Engineer: The target is small ribosomal subunit protein bS6: MNKYELAVVISGKLEEDDKNAVLGKVKDLVERFDGKITSVDEQGKKRFAYEVAKMKEGYYNFIHFEAEANVPAEIESRIRIMDNVVRYLIVVDDVEAPAPKAEKPAENAETEAAE

The starting antibody Fv is: VH: DVQLQESGPSLVKPSQTLSLTCSVTGDTSRIRQLSWIRKFPGNRLEYMGYVLRSGSKYYNPSLKSRISITRDTSKNQYYLDLNSVTTEDTATYYCANLQRGYWGQGTLVTVSA VL: DIVLTQSPATLSVTPGNSVSLSCRASQSVETSLHWYQQKSHESPRLLIKFASILVSGIPSRFSGSGSGTDFTLSINSVETEDFGMYFCQQQFSPSYTFGGGTKLEIK

The predicted pose of the binder on its target:
Amino acid sequence: MNKYELAVVISGKLEEDDKNAVLGKVKDLVERFDGKITSVDEQGKKRFAYEVAKMKEGYYNFIHFEAEANVPAEIESRIRIMDNVVRYLIVVDDVEAPAPKAEKPAENAETEAAE
Amino acid sequence: DVQLQESGPSLVKPSQTLSLTCSVTGDTSRIRQLSWIRKFPGNRLEYMGYVLRSGSKYYNPSLKSRISITRDTSKNQYYLDLNSVTTEDTATYYCANLQRGYWGQGTLVTVSA
Amino acid sequence: DIVLTQSPATLSVTPGNSVSLSCRASQSVETSLHWYQQKSHESPRLLIKFASILVSGIPSRFSGSGSGTDFTLSINSVETEDFGMYFCQQQFSPSYTFGGGTKLEIK
């Protein structure tokens, strides 16, 4: 079991109820692969500086979860085509429930082994 | 580790509801998804559906008018109800966590008048 | 539903020889394909997850390969305890499905 952080940006065009439905689908996807969600940090509607080139306006959410090493790839393959998800990033989370991830480590681990 | 155990009747009459319980023991914190699968005579496996710890569900479309999968997280129990059974529902029923490969022993349910 | 077609339906092998079992998906499941063994009167046993990841405790003579629609389970130097049914299973969609199985039997 490894610790991960999923940063997900949900379309800012959605009103609160619709945004919450999308966030629910993302959390269900984590659980579908036996990911244990340890915290969810909802940052609300934000617009970050574009110097990183991939930040967009929207609802920023940071989901901390524990899962087997192959689970991030499974989440990414489904979330990539999920309606109203503008951006996502999964990184290895070596620090418990860190602060919001505007400056997060960019890349995930290249792990393929269980454990 | 985690252990799964199916329980319920071994004989059900046509048109009745088949009700099974899956009890989960051991390190239950690892289980977020619980699935039901059945194996027909002739070794054909059919996926029936799942329930997540959050309560969210998925049902096989071929069964969705007859199936209900629920859970009680305080008891670490998961339930399968299959309505309006016929002899074609005779099978060995398994509960499983498919992500980790944990399976119960299976319970044979015969549907017979 | 994503249909998984396993071939051959039955495979006869002399212990010590190597074999390959095929699973073909009706549409891409990427790498979300698992392999199970089931012996008579036992529950299915997970061998390979996500196409190629060997499950802890499974002998290294088992291996898996493939992605997309074509998948192979390989057993190097088959042992007598390996005889039984083998199923592939996809979890790419929530409509999980199983293949029809390959029976591995002694020649």

Where do they meet?

Analyst: Every structure and binding outcome here is computed, not measured. With each chain numbered sequentially, the site centres on two helical stretches of the target, D28 to F33 and N70 to R78, plus loop residues D34, G35 and E68 and strand residue K36. VH mainly faces the target's acidic D28, E31 and D34, while VL CDR3 meets target R32, F33 and R78.

Engineer: What does VH Y50K + VL F92Q + VL Y96G do?

Analyst: It is predicted to weaken binding greatly. In the start, all three aromatic residues engage target R32: VH Y50 by packing, VL Y96 by a hydrogen bond, and VL F92 through a backbone hydrogen bond. F92 also lies against target R78. The variant has no reliable pose, but removing rings and placing lysine near an arginine plausibly costs packing and adds repulsion.

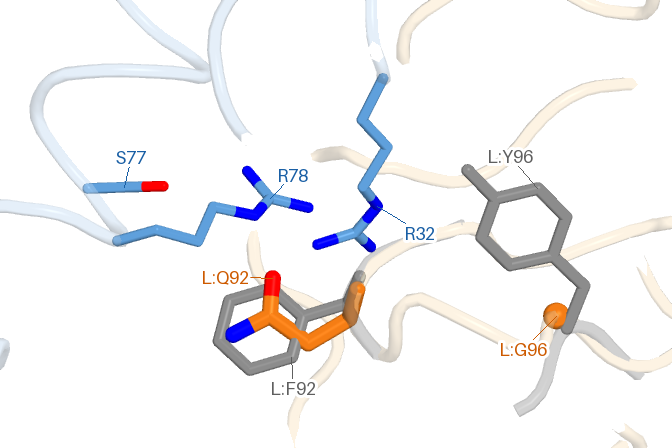
VL F92Q and Y96G are overlaid on the earlier pose near target R32, S77 and R78, with old side chains gray, new ones orange and target residues blue. The close-ups each come from a single predicted structure, whose polar contacts are dashed; the description keeps to bonds found in a majority of the models.

Engineer: And VH R32K + VL S93R + VL Y96E?

Analyst: Predicted affinity decreases sharply from the start. VH R32 originally rests against target E31, D34 and K36, while VL S93 and Y96 hydrogen-bond to target R32, the former through backbone. The new contacts are uncertain, so no single mutation can be blamed.

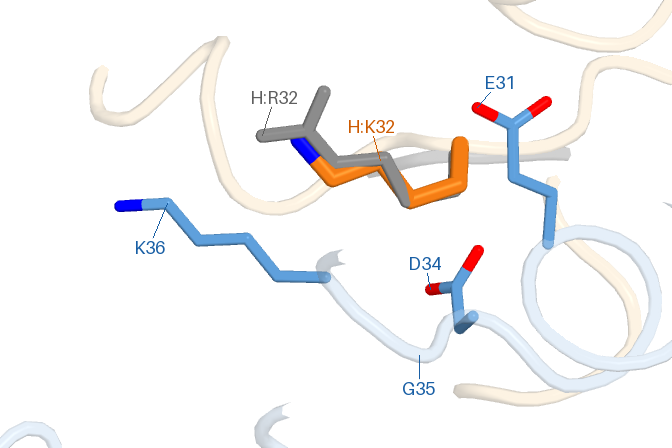
VH R32K is shown with target E31, D34, G35 and K36.

Engineer: How about VL S93T + VL Y96L?

Analyst: That is expected to hurt badly. The hydrogen bonds from both positions to target R32 disappear: T93 only grazes it, and L96 makes no lasting target contact. VH Y50 also loses its packing there. Leucine has neither tyrosine's ring nor its hydroxyl, which may leave the arginine poorly held.

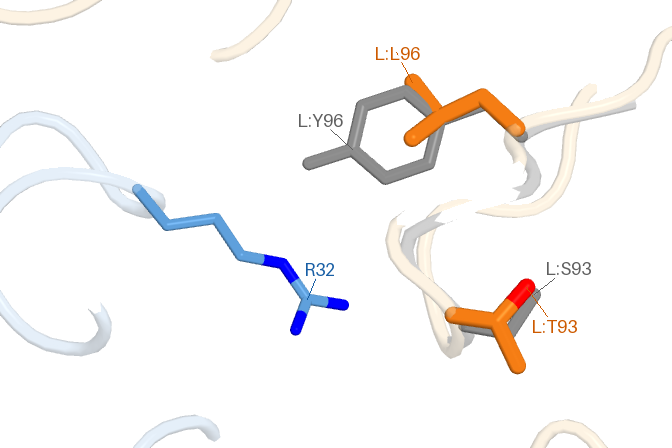
VL S93T and Y96L appear beside target R32.

Engineer: What happens with VH Q33E + VH S56R + VL P94D?

Analyst: It is predicted to be very damaging, so the start remains the running best. There, VH Q33 hydrogen-bonds to the backbone of target R32, VH S56 bonds to target D28, and VL P94 leans on target R32. No dependable pose emerges. Glutamate at VH 33 may be unsuitable because it cannot donate that hydrogen bond and brings negative charge near target D34.

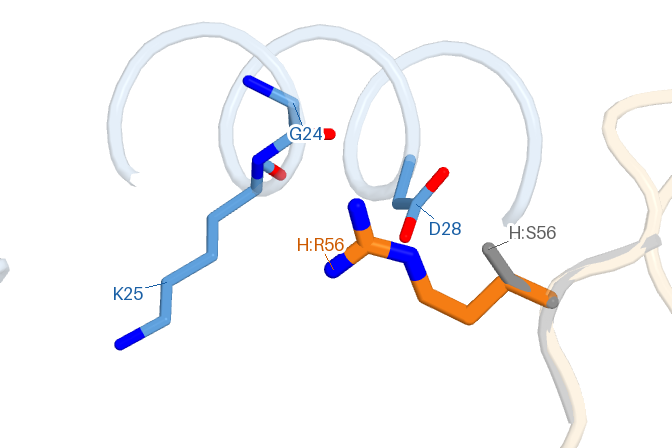
VH S56R is overlaid on the earlier pose near target G24, K25 and D28.

Engineer: And VH R32Q + VH Q33K + VL P94E?

Analyst: Predicted affinity increases, making this the running best. VH Q32 keeps the arginine's packing and backbone bond, adds target G35, and removes a positive charge beside target K36. VH K33 preserves the hydrogen bonds to target R32 and D34 and now also lies against R32. VL E94 retains proline's packing on that arginine and adds a salt bridge.

Elsewhere, VH R53 gains a backbone bond to target E31, while VH S54 loses a bond to it. Salt bridges from VH R100 to target E68 and VL E30 to target R80 also go. Better charge matching may outweigh those losses, though the three mutations cannot be separated.

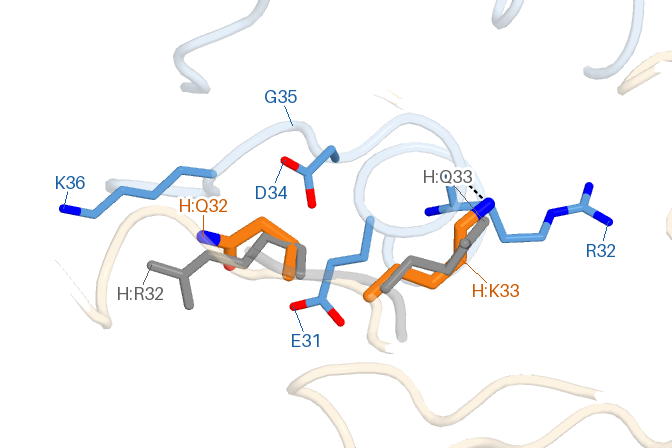
VH R32Q and Q33K are shown with target E31, R32, D34, G35 and K36.

Engineer: Building on that, what about VH Y58F + VL V29I + VL F92Y?

Analyst: It is predicted to be tolerated, with no real gain, and is not carried forward. VH 58 and VL 29 make no steady target contact before or after. VL Y92 keeps the backbone bond to target R78 and adds packing against it, consistent with one aromatic ring standing in for another.

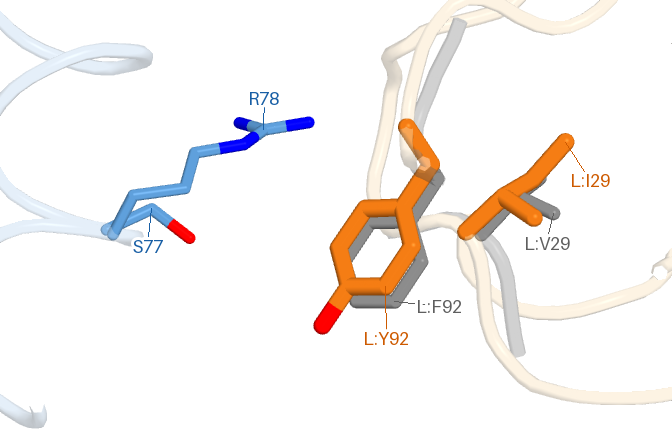
VL F92Y and V29I appear with target S77 and R78.

Engineer: How does VH L52I + VL S32F + VL F92H fare?

Analyst: It is expected to reduce affinity severely. In the running best, VH L52 sits against target D28 and E31, VL S32 hydrogen-bonds to target E74, and VL F92 has its backbone bond to target R78. The variant cannot be placed confidently. A phenyl ring at VL 32 cannot make serine's bond and may crowd the helix.

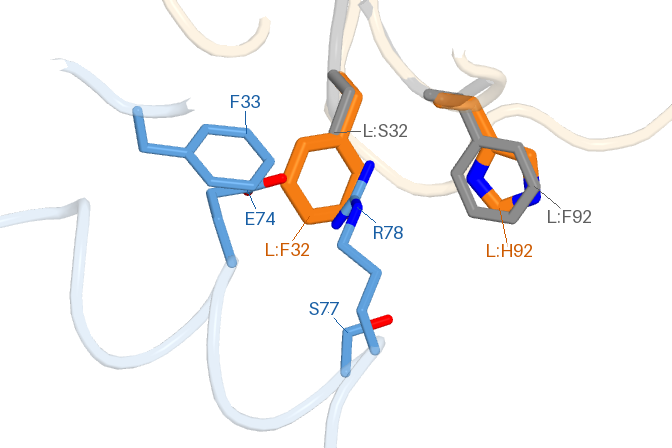
VL S32F and F92H are overlaid on the earlier pose near target F33, E74, S77 and R78.

Engineer: What of VH S54N + VL F92M?

Analyst: This pair is predicted to weaken binding greatly. VH S54 hydrogen-bonds to target D28 and has a backbone bond to target E31, while VL F92 bonds to target R78. Asparagine and methionine could in principle keep those bonds, and with no trustworthy new pose, the contacts do not explain the loss.

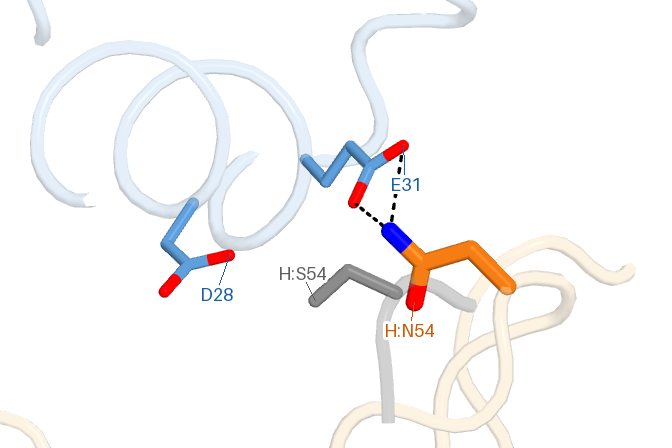
VH S54N is shown with target D28 and E31.

Engineer: And VH R53E + VH S56V + VL Y96F?

Analyst: Predicted affinity decreases steeply. Beforehand, VH R53 has a backbone bond to target E31, VH S56 bonds to target D28, and VL Y96 only brushes target R32. The new arrangement is unresolved, but glutamate probably suits this acidic patch poorly, and valine lacks serine's hydroxyl.

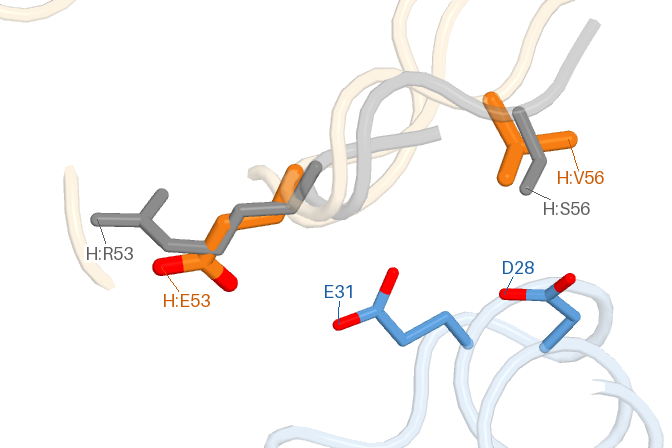
VH R53E and S56V appear with target D28 and E31.

Engineer: What does VH I31K + VL F92D give?

Analyst: It is expected to hurt considerably. VH I31 has only glancing contact with target D34, and VL F92 makes the backbone bond to target R78. Each new charge looks complementary to its neighbour, yet no convincing pose results. The original hydrophobic side chains may help shape their loops.

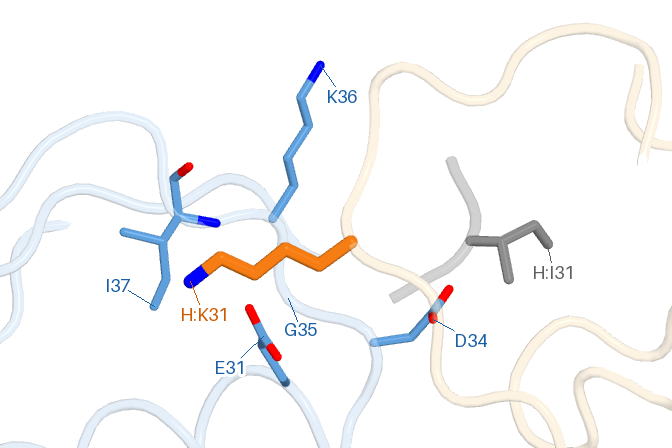
VH I31K is overlaid on the earlier pose near target E31, D34, G35, K36 and I37.

Engineer: How about VH R30S + VL I53T?

Analyst: This design is predicted to strengthen binding and becomes the running best. VH 30 hardly reaches target D34 as either residue. VL I53 only skims target N70, whereas T53 hydrogen-bonds to it. Threonine keeps the branched shape and offers a hydroxyl to the amide, a plausible source of the gain, although VH S30 may contribute.

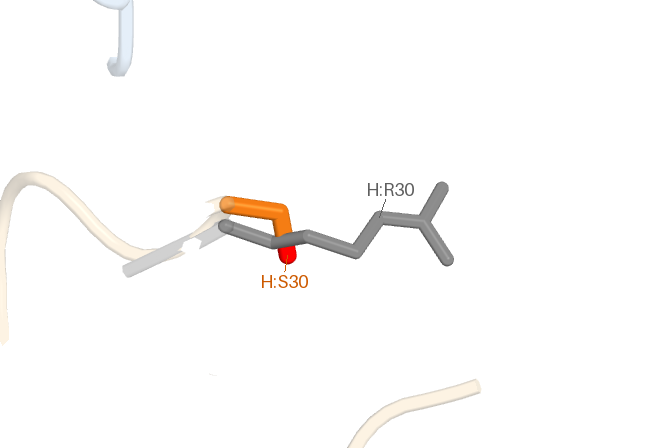
VH R30S is shown with no target residue close enough to draw.

Engineer: From there, what about VL S52T + VL S93T?

Analyst: Predicted affinity is essentially unchanged, so neither is kept. Neither position holds a steady target contact here, as serine or threonine. That hints that VL Y96L drove the loss when paired with S93T, though the surrounding sequence differs.

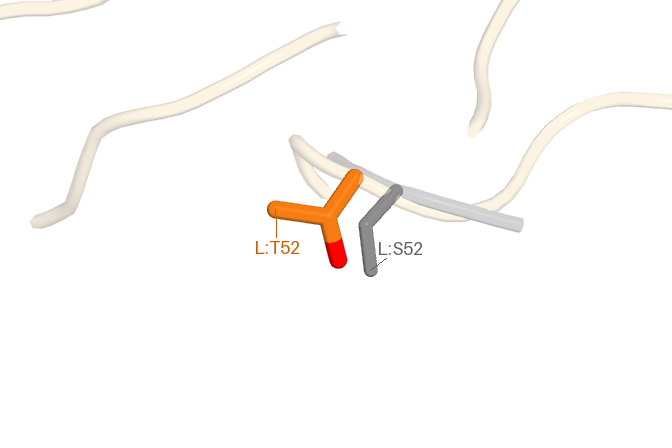
VL S52T is shown with no target residue within drawing range.

Engineer: And VH L52F + VH S56F + VL E94T?

Analyst: The combination is predicted to be highly damaging. It alters VH L52's packing against target D28 and E31, removes the VH S56 hydroxyl beside D28, and gives up VL E94's salt bridge to target R32. No reliable pose is found, and two bulky rings may fit the acidic helix face badly.

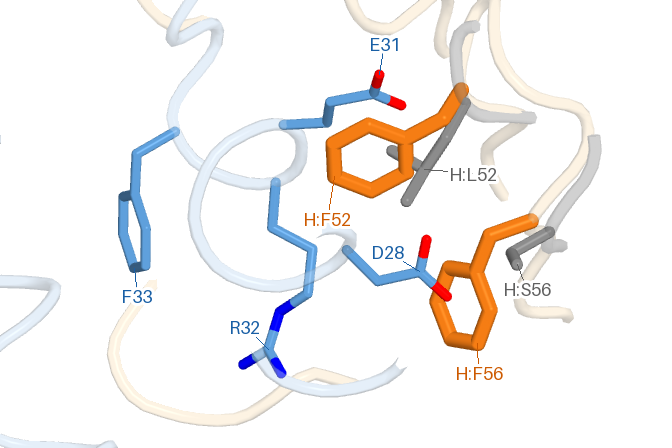
VH L52F and S56F are overlaid on the earlier pose near target D28, E31, R32 and F33.

Engineer: What happens with VH L52G + VL T53S + VL Y96F?

Analyst: It is expected to reduce affinity sharply. Glycine removes the side chain lying on target D28 and E31. Serine might preserve VL T53's bond to target N70, and VL Y96 has little contact with target R32 to lose. Lost leucine packing is a reasonable suspect, but the new contacts are unknown.

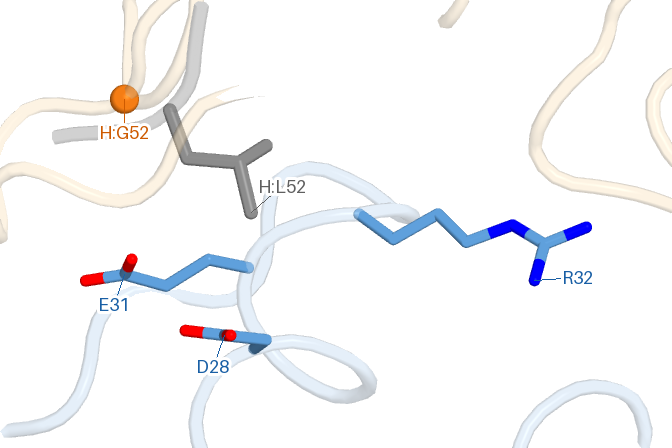
VH L52G appears with target D28, E31 and R32.

Engineer: And VH Q99I + VL V29I + VL S52T?

Analyst: These are predicted to be tolerated without benefit, so the running best stands. VH Q99 lies against target F33 and D34 and hydrogen-bonds to target E68. I99 keeps only the F33 contact, suggesting the others are dispensable or offset by hydrophobic packing. Neither VL position engages the target steadily before or after.

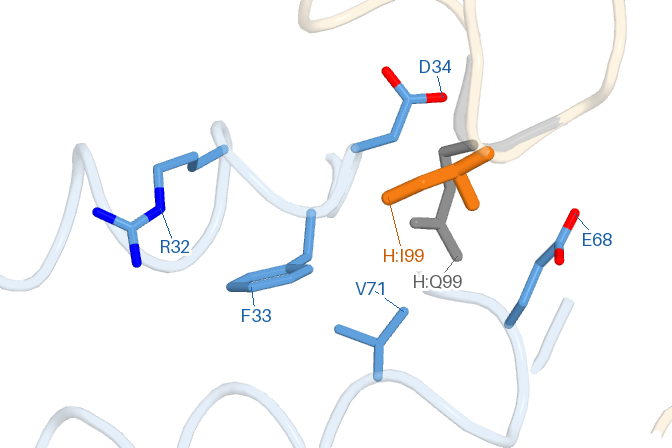
VH Q99I is shown with target R32, F33, D34, E68 and V71.

Engineer: Which design is best overall?

Analyst: The one carrying VH R30S + VH R32Q + VH Q33K + VL I53T + VL P94E, a set expected to enhance affinity over the start: VH: DVQLQESGPSLVKPSQTLSLTCSVTGDTSSIQKLSWIRKFPGNRLEYMGYVLRSGSKYYNPSLKSRISITRDTSKNQYYLDLNSVTTEDTATYYCANLQRGYWGQGTLVTVSA VL: DIVLTQSPATLSVTPGNSVSLSCRASQSVETSLHWYQQKSHESPRLLIKFASTLVSGIPSRFSGSGSGTDFTLSINSVETEDFGMYFCQQQFSESYTFGGGTKLEIK

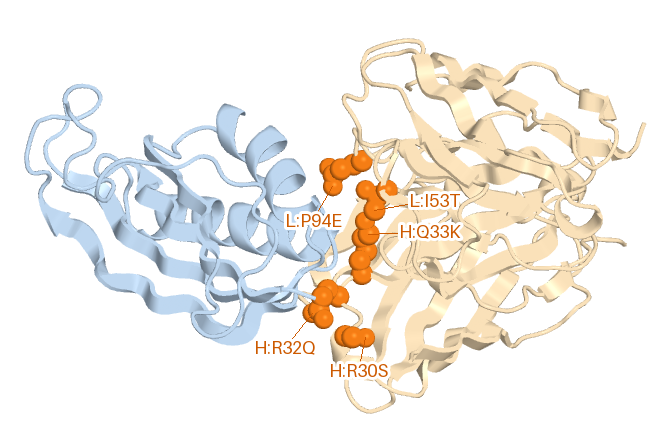
The final complex has the target in pale blue, the binder in pale orange and side chains changed from the start as orange spheres.

Engineer: So what does this target want from a binder?

Analyst: The predictions favor surrounding target R32 with an aromatic ring at VH 50, a long hydrogen-bond donor such as lysine at VH 33, and glutamate at VL 94. Against target D28 and E31, they favor leucine at VH 52 and small hydroxyl side chains at VH 54 and 56. Neutral glutamine at VH 32 suits the spot beside target K36. Along the other helix, VL T53 and S32 offer hydroxyls to target N70 and E74, and VL 92 accepts phenylalanine or tyrosine beside target R78. VH 99 can cover target F33 with glutamine or isoleucine.

The predictions disfavor designs that put acids at VH 33 or 53, enlarge the contacting serines, or replace VH L52 or VL Y96, as well as those with glutamine, histidine, methionine or aspartate at VL 92. Because every design changes several residues together, each preference remains an inference.